The starting design is a 73-residue helical minibinder set against a MoaD/ThiS family protein from Ectothiorhodospiraceae.

Target sequence: MRVTVSASIMLEDYLPTTESDGQNENSERTITLDLPEASGPLDVMKAAGIPEDAAPLISLNGAVIPRSRQSEQTINEGDHLHFMPSLKGG

Starting design: HLSPHQRTLIDAWPFVKFNFDVDVADGLSEKELRRPMERNLQKVKVMFGLTDDEVETFRQALLAALRAHLAAQ

Predicted starting complex, target first:
């Protein structure tokens, strides 16, 4: 299945460079990943190159995912995930 | 070049709002939300060098979102 990924500042530099990433620093990059069926948000995070110890917050199609549901959330073809640093652990 | 202040505001608001929204989605009660909200505002103020007026603007926006969330329950 194919999903798209973006990340905010401090995390966007982990994302794979696809070429000419010369946009303004205010623009968020979006990448496309091809993942196995039944992949969850944490599988997407890993495939996007965001380290596990970054422990980011996650949204699915603009809706935030509760921390308790991150491992269980269903991901479908064409979904978009966004990753944001957590302030709770800092 | 964007000014440091303009970049700061554009970067700072999503940090605090997204973190607040996840705490709401985690099921924290109104009482439980206040302390993390203030902690996060303090962190963002320091990280991004916000003025007290900017922090107050962010606080009021978060409180309005909290009121809307509670009214929808």
């Amino acid at each position: 299945m194919r999903v798209t990924v973006s990340a905010s500042i401090m995390l966007e530099d982990y994302l794979p460079t696809t070429e000419s990433d010369g946009q303004n620093e205010n623009s968020e990059r979006t990448i496309t990943l091809d993942l196995p069926e039944a992949s969850g948000p944490l599988d997407v995070m890993k495939a996007a190159g965001i380290p596990e110890d970054a422990a980011p917050l996650i949204s699915l199609n603009g809706a935030v995912i509760p921390r308790s549901r991150q491992s269980e959330q269903t991901i479908n073809e064409g979904d978009h995930l966004h990753f944001m640093p957590s302030l709770k652990g800092g | 070049h964007l000014s440091p202040h303009q970049r700061t505001l554009i970067d700072a608001w999503p940090f605090v709002k997204f973190n607040f929204d996840v705490d709401v989605a985690d099921g924290l009660s109104e009482k439980e939300l206040r302390r993390p909200m203030e902690r996060n505002l303090q962190k963002v103020k320091v990280m991004f060098g916000l003025t007290d007026d900017e922090v107050e603007t962010f606080r009021q926006a978060l409180l309005a979102a909290l009121r809307a969330h509670l009214a929808a329950q």

The binder's first helix lies across the target's strands and neighbouring loops, while its second helix meets the target's Ile9, Met10 and Leu87. Every structure and binding outcome here comes from computation, with nothing measured. Each variant is built on, and compared with, the working design, meaning the best one so far.

Q: The binder's loop residue Leu2 has no steady contact, while its first-helix Phe18 rests on the target's Leu57, Ile58, Ser59, Val64, His82 and Met84. True or false: Leu2Pro with Phe18Trp weakens predicted binding.

A: True, and greatly. No reliable pose emerges. Tryptophan may be too bulky for this site, though the proline could share the blame.

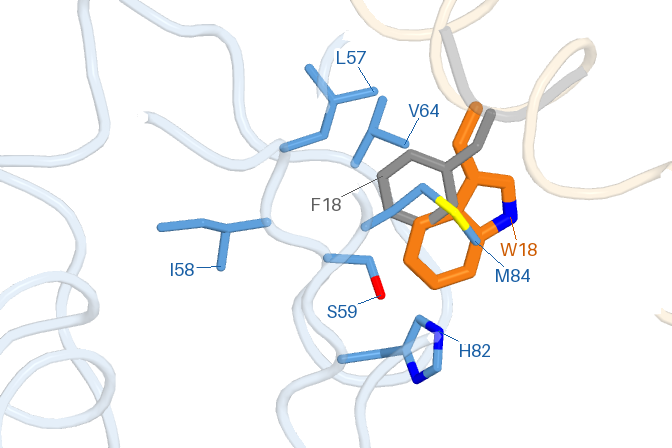
Phe18Trp beside the target's Leu57, Val64, His82 and Met84, with the old side chain gray, the new one orange and target residues blue. Only one of the repeated predictions is pictured each time, with dashes for its possible hydrogen bonds; the discussion ignores those that don't recur across predictions.

Q: The binder's Phe15, also on the first helix, touches the target's Ile9, Met10, Met84, Pro85 and Leu87. Briefly, what is the expected effect of Phe15Thr with Phe18Asn?

A: Binding is expected to diminish. Thr15 keeps only Leu87, and Asn18 only Val64 and Met84. The binder's Asp11 gains contacts with the target's Ser8 and Ile9, but its Asp23 loses a salt bridge to Arg67. Small polar residues probably cover this greasy surface poorly.

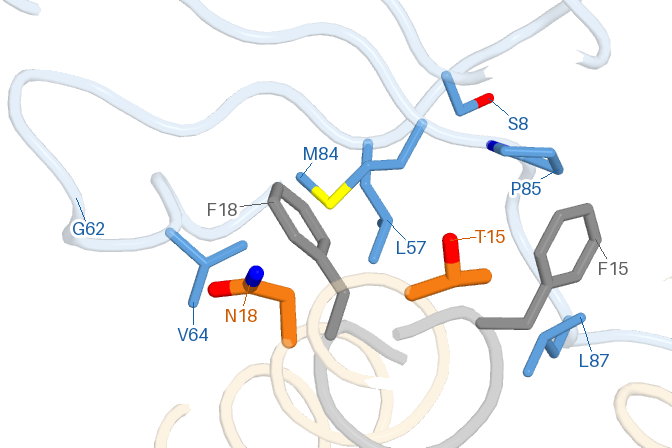
Phe18Asn and Phe15Thr near the target's Val64, Met84 and Leu87.

Q: The binder's first-helix Gln6 has no lasting contact, unlike Phe15 against the target's loops. How would Gln6Glu with Phe15Met change engagement?

A: Modelled engagement strengthens, and both substitutions enter the working design. Met15 touches the target's Met84, Pro85 and Leu87, while Glu6 stays clear. Flexible methionine may fit more comfortably than a rigid ring, but neither substitution can be credited alone.

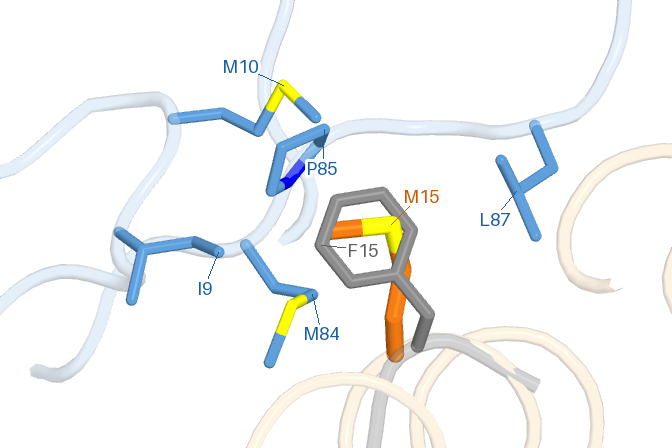
Phe15Met among the target's Ile9, Met10, Met84, Pro85 and Leu87.

Q: On the binder's second helix, Arg39 leans on the target's Lys88. Does Arg39Tyr improve, impair or maintain binding?

A: It is predicted to maintain it, and is not kept. Tyr39 only grazes the target's Leu87 and Lys88. The binder's Asp23 gains a salt bridge to Lys88 and its Val44 reaches Leu87, while its Lys43 loses a hydrogen bond to Leu87's backbone. These changes may cancel.

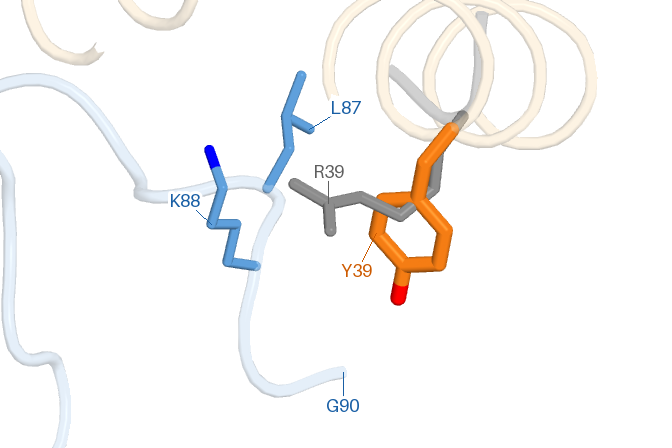
Arg39Tyr near the target's Leu87, Lys88 and Gly90.

Q: Next to Phe18, the binder's Asn19 touches the target's Leu57, Ser86 and Leu87 and hydrogen-bonds to the backbone of Pro85 and Leu87. Which way does binding move with Phe18Ile and Asn19Tyr?

A: Sharply downward in the prediction, with no trustworthy pose. Losing the ring at 18, crowding position 19, or both could be responsible.

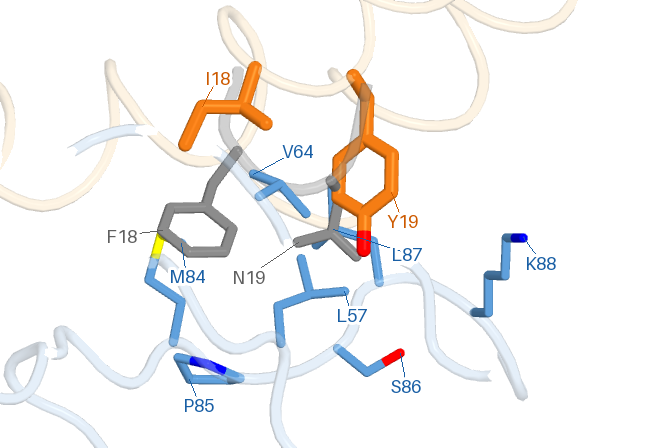
Asn19Tyr and Phe18Ile near the target's Leu57, Met84, Pro85 and Leu87.

Q: How would you characterise Phe18Val alone, which replaces the ring lying on the target's strands?

A: Predicted binding is severely impaired. Val18 reaches only the target's Leu57 and Met84, and the binder's Met15 loses Met84. Being hydrophobic is apparently not enough without the ring's breadth. The contacts do not explain why the earlier variant containing Asn18 suffers less.

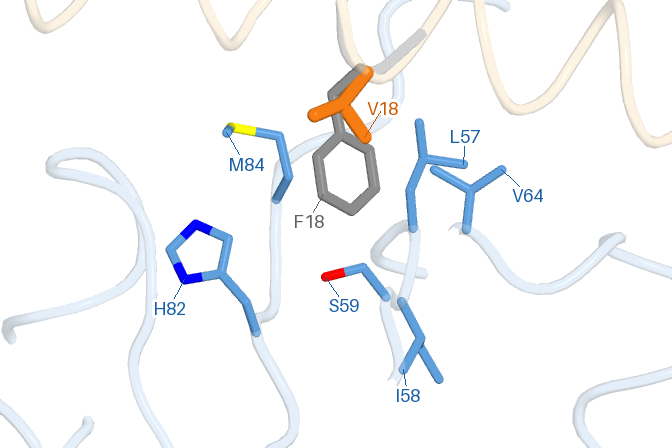
Phe18Val beside the target's Leu57, Ile58, Ser59, Val64, His82 and Met84.

Q: A helical turn further along, the binder's Val22 nestles against the target's Leu57, Val64 and Arg67. True or false: Val22Tyr strengthens predicted binding.

A: False, it becomes far weaker, and the model finds no convincing pose. A space that suits valine probably cannot hold an aromatic ring.

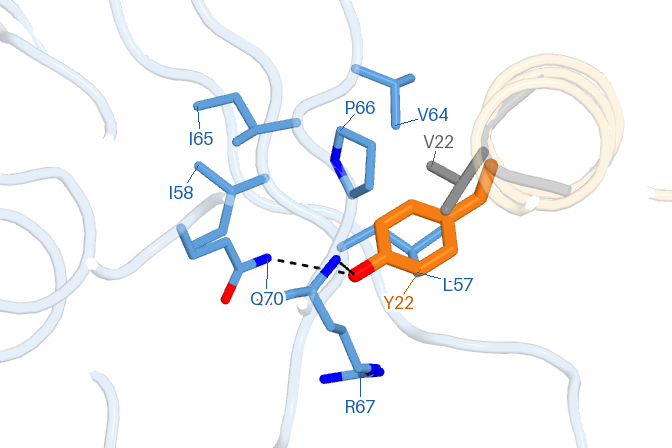
Val22Tyr near the target's Leu57, Val64 and Arg67.

Q: The binder's Asn19 bonds to the backbone of the target's Pro85 and Leu87. In short, what should we expect from Asn19Gln?

A: Binding is expected to fall steeply. Gln19 still bonds to Leu87 and adds a hydrogen bond to Ser86, but loses Pro85. The binder's Asp23 and Asp26 gain contacts, while its Asp11 leaves Ile9 and its Met15 leaves Leu87. The extra methylene likely misplaces the amide and shifts the helix.

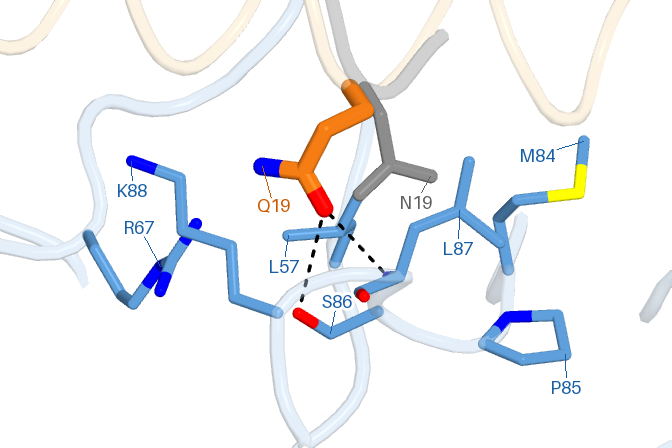
Asn19Gln beside the target's Pro85, Ser86, Leu87 and Lys88.

Q: The binder's first-helix Arg7 makes no steady contact. How would Arg7Ser, together with Asn19Gln at the target's Pro85 loop, change engagement?

A: Modelled engagement weakens greatly. Ser7 stays off the target, and Gln19 again trades the bond to Pro85 for one to Ser86. Glutamine alone gives a similar result, so it is the likely cause.

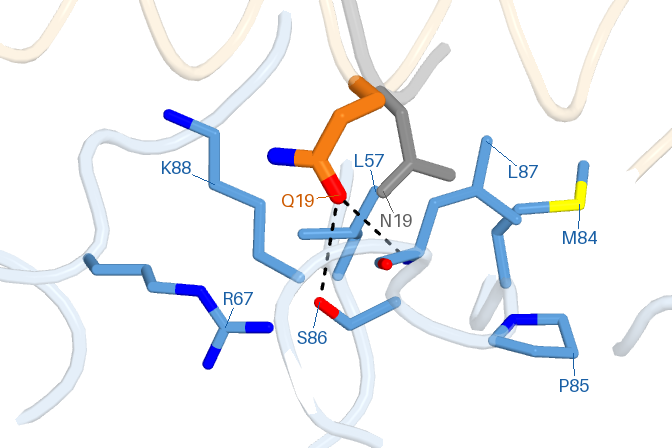
Asn19Gln with the target's Leu57, Pro85, Ser86 and Leu87.

Q: Pro36, in the binder's second helix, has no regular contact with the target. Would you estimate that Pro36Ala improves, impairs or maintains binding?

A: It is predicted to improve it, and joins the working design. Ala36 makes no contact either, but the binder's Val44 now meets the target's Leu87. Alanine restores a backbone hydrogen-bond donor and may regularise the helix.

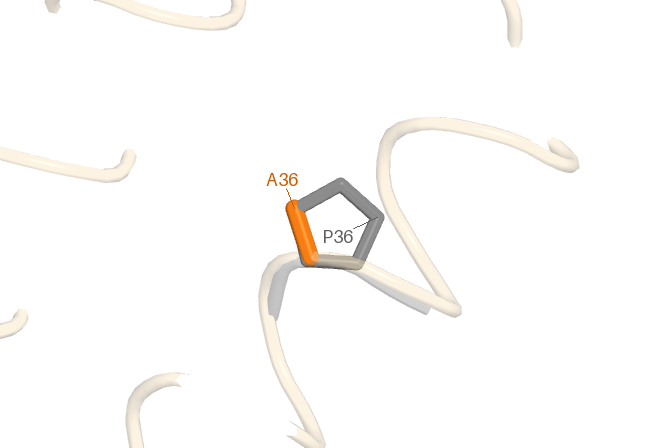
Pro36Ala, with no target residue close enough to draw.

Q: Pro14, in the binder's first helix, just brushes the target's Met84. In which direction, if any, does Pro14Asn move binding?

A: Upward in the prediction, so it is carried forward. Asn14 touches Met84 just as lightly, leaving the gain unexplained by contacts. Removing proline may relax the helix leading into Met15 and Phe18.

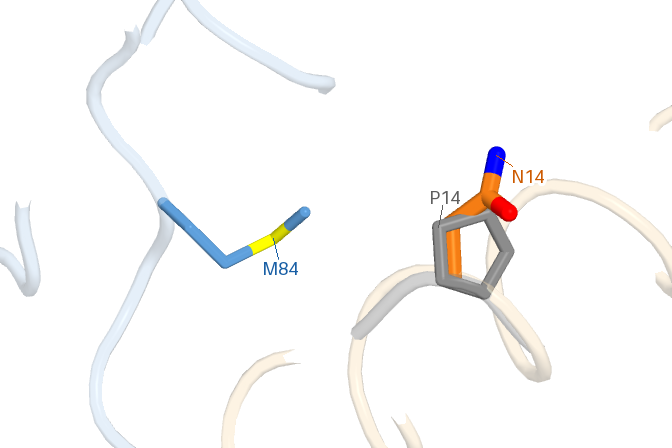
Pro14Asn next to the target's Met84.

Q: The binder's first-helix Ala25 sits against the target's Pro66. What is the binding outcome of Ala25Leu?

A: Predicted binding is badly impaired, and no dependable pose is found. The helix probably passes too close to Pro66 to admit leucine.

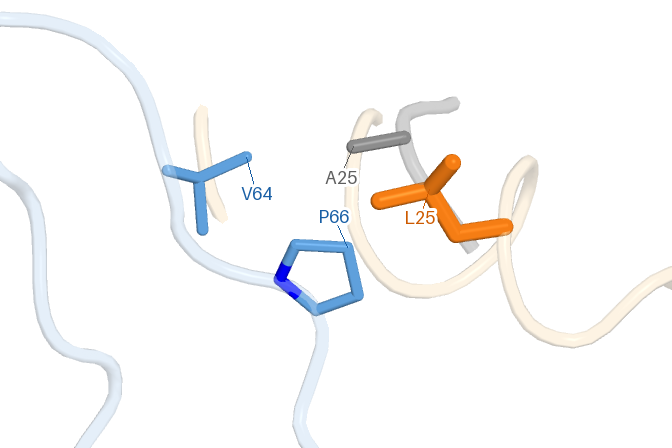
Ala25Leu near the target's Val64 and Pro66.

Q: The binder's Asn19 still links to the target's loop backbone. True or false: Asn19Val weakens predicted binding.

A: True, plainly so. Val19 touches the target's Leu57 and Leu87, but its side chain cannot hydrogen-bond. The drop is milder than glutamine's on the earlier working design, suggesting that compact size matters alongside the amide.

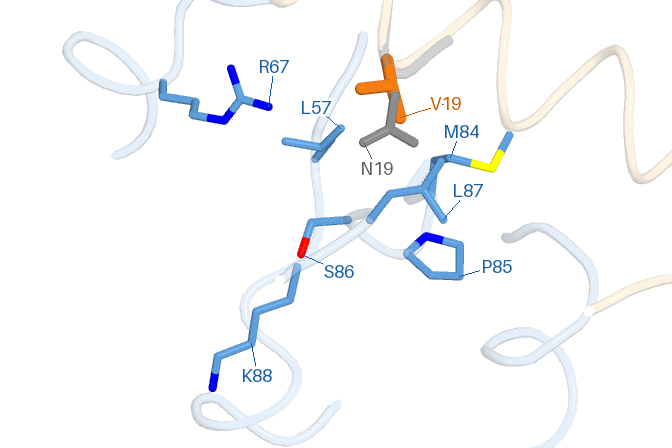
Asn19Val beside the target's Leu57, Pro85, Ser86 and Leu87.

Q: In the current working design, neither first-helix Val24 nor second-helix Arg39 steadily touches the target. Briefly, what is expected of Val24Ile with Arg39Glu?

A: Essentially no effect on predicted binding, and neither is kept. Both new residues stay off the target. The binder's Asp23 gains a salt bridge to Lys88, while its Lys43 loses a hydrogen bond to Gly89's backbone, perhaps an even trade.

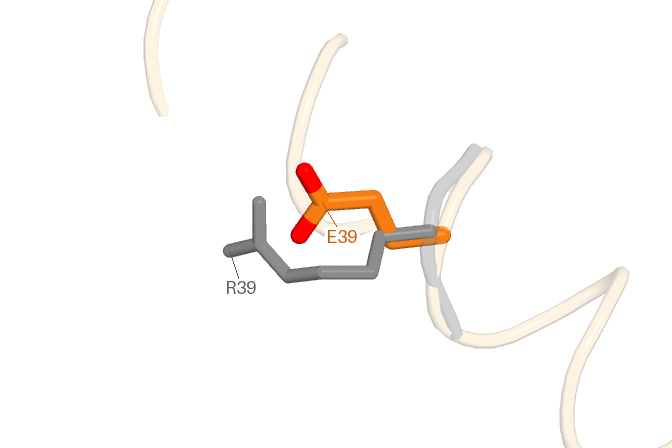
Arg39Glu, with no target residue near enough to show.

Q: The binder's Phe18 still spans the target's strands from Leu57 to Met84. How would Phe18Arg change engagement?

A: Modelled engagement drops drastically, without a credible pose. Arginine probably brings a charge onto a largely nonpolar patch while giving up the ring's close fit.

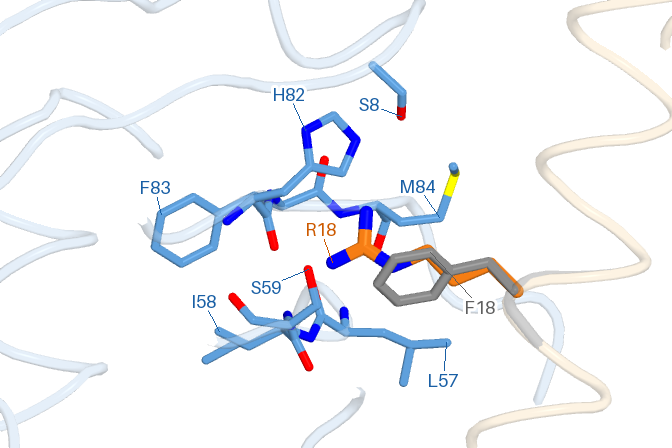
Phe18Arg laid onto the earlier design's pose, near the target's Leu57, Ser59, His82 and Met84.

Q: The binder's second-helix Val44 rests on the target's Leu87. Does Val44Ile improve, impair or maintain binding?

A: It is predicted to maintain it, so valine stays. Ile44 touches the same Leu87, and its extra carbon seems to add little.

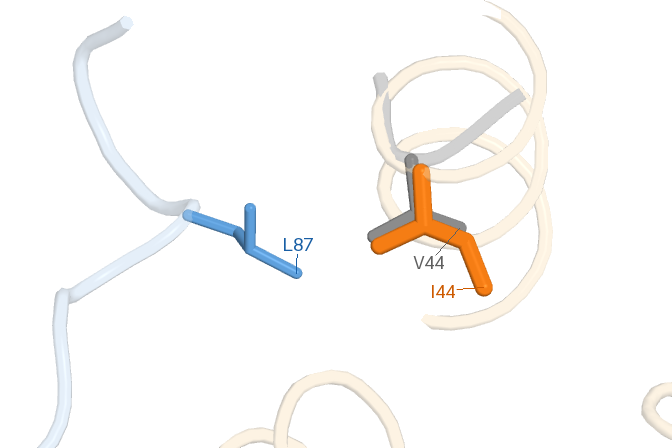
Val44Ile against the target's Leu87.

The best design overall carries Gln6Glu, Pro14Asn, Phe15Met and Pro36Ala. It is predicted to bind far better than the start, with a confidently modelled interface.

Final design: HLSPHERTLIDAWNMVKFNFDVDVADGLSEKELRRAMERNLQKVKVMFGLTDDEVETFRQALLAALRAHLAAQ

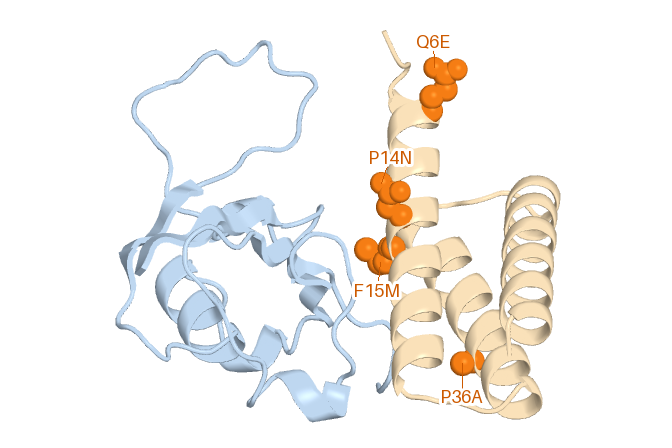
The whole final complex, with the target pale blue, the binder pale orange and side chains that differ from the start as orange spheres.

The predictions favor a binder whose first helix fits the target closely. Position 18 wants phenylalanine on the patch around the target's Leu57, Val64 and Met84, since every variant replacing it fares worse. Position 19 wants asparagine, bonding to the backbone of Pro85 and Leu87. Positions 22 and 25 suit small nonpolar residues, valine and alanine, against Val64 and Pro66. Methionine at 15 covers the target's Met10, Met84, Pro85 and Leu87, though its benefit is seen only alongside Glu6.

Around this core, the binder's Asp23 and Asp26 pair with the target's Arg67, and its Asn40, Lys43 and Val44 surround Leu87. Position 39 appears tolerant, and 44 accepts valine or isoleucine. The predictions favor replacing the helical prolines at 14 and 36, and they argue against shrinking or charging position 18, lengthening 19 or removing its amide, and adding bulk at 22 or 25.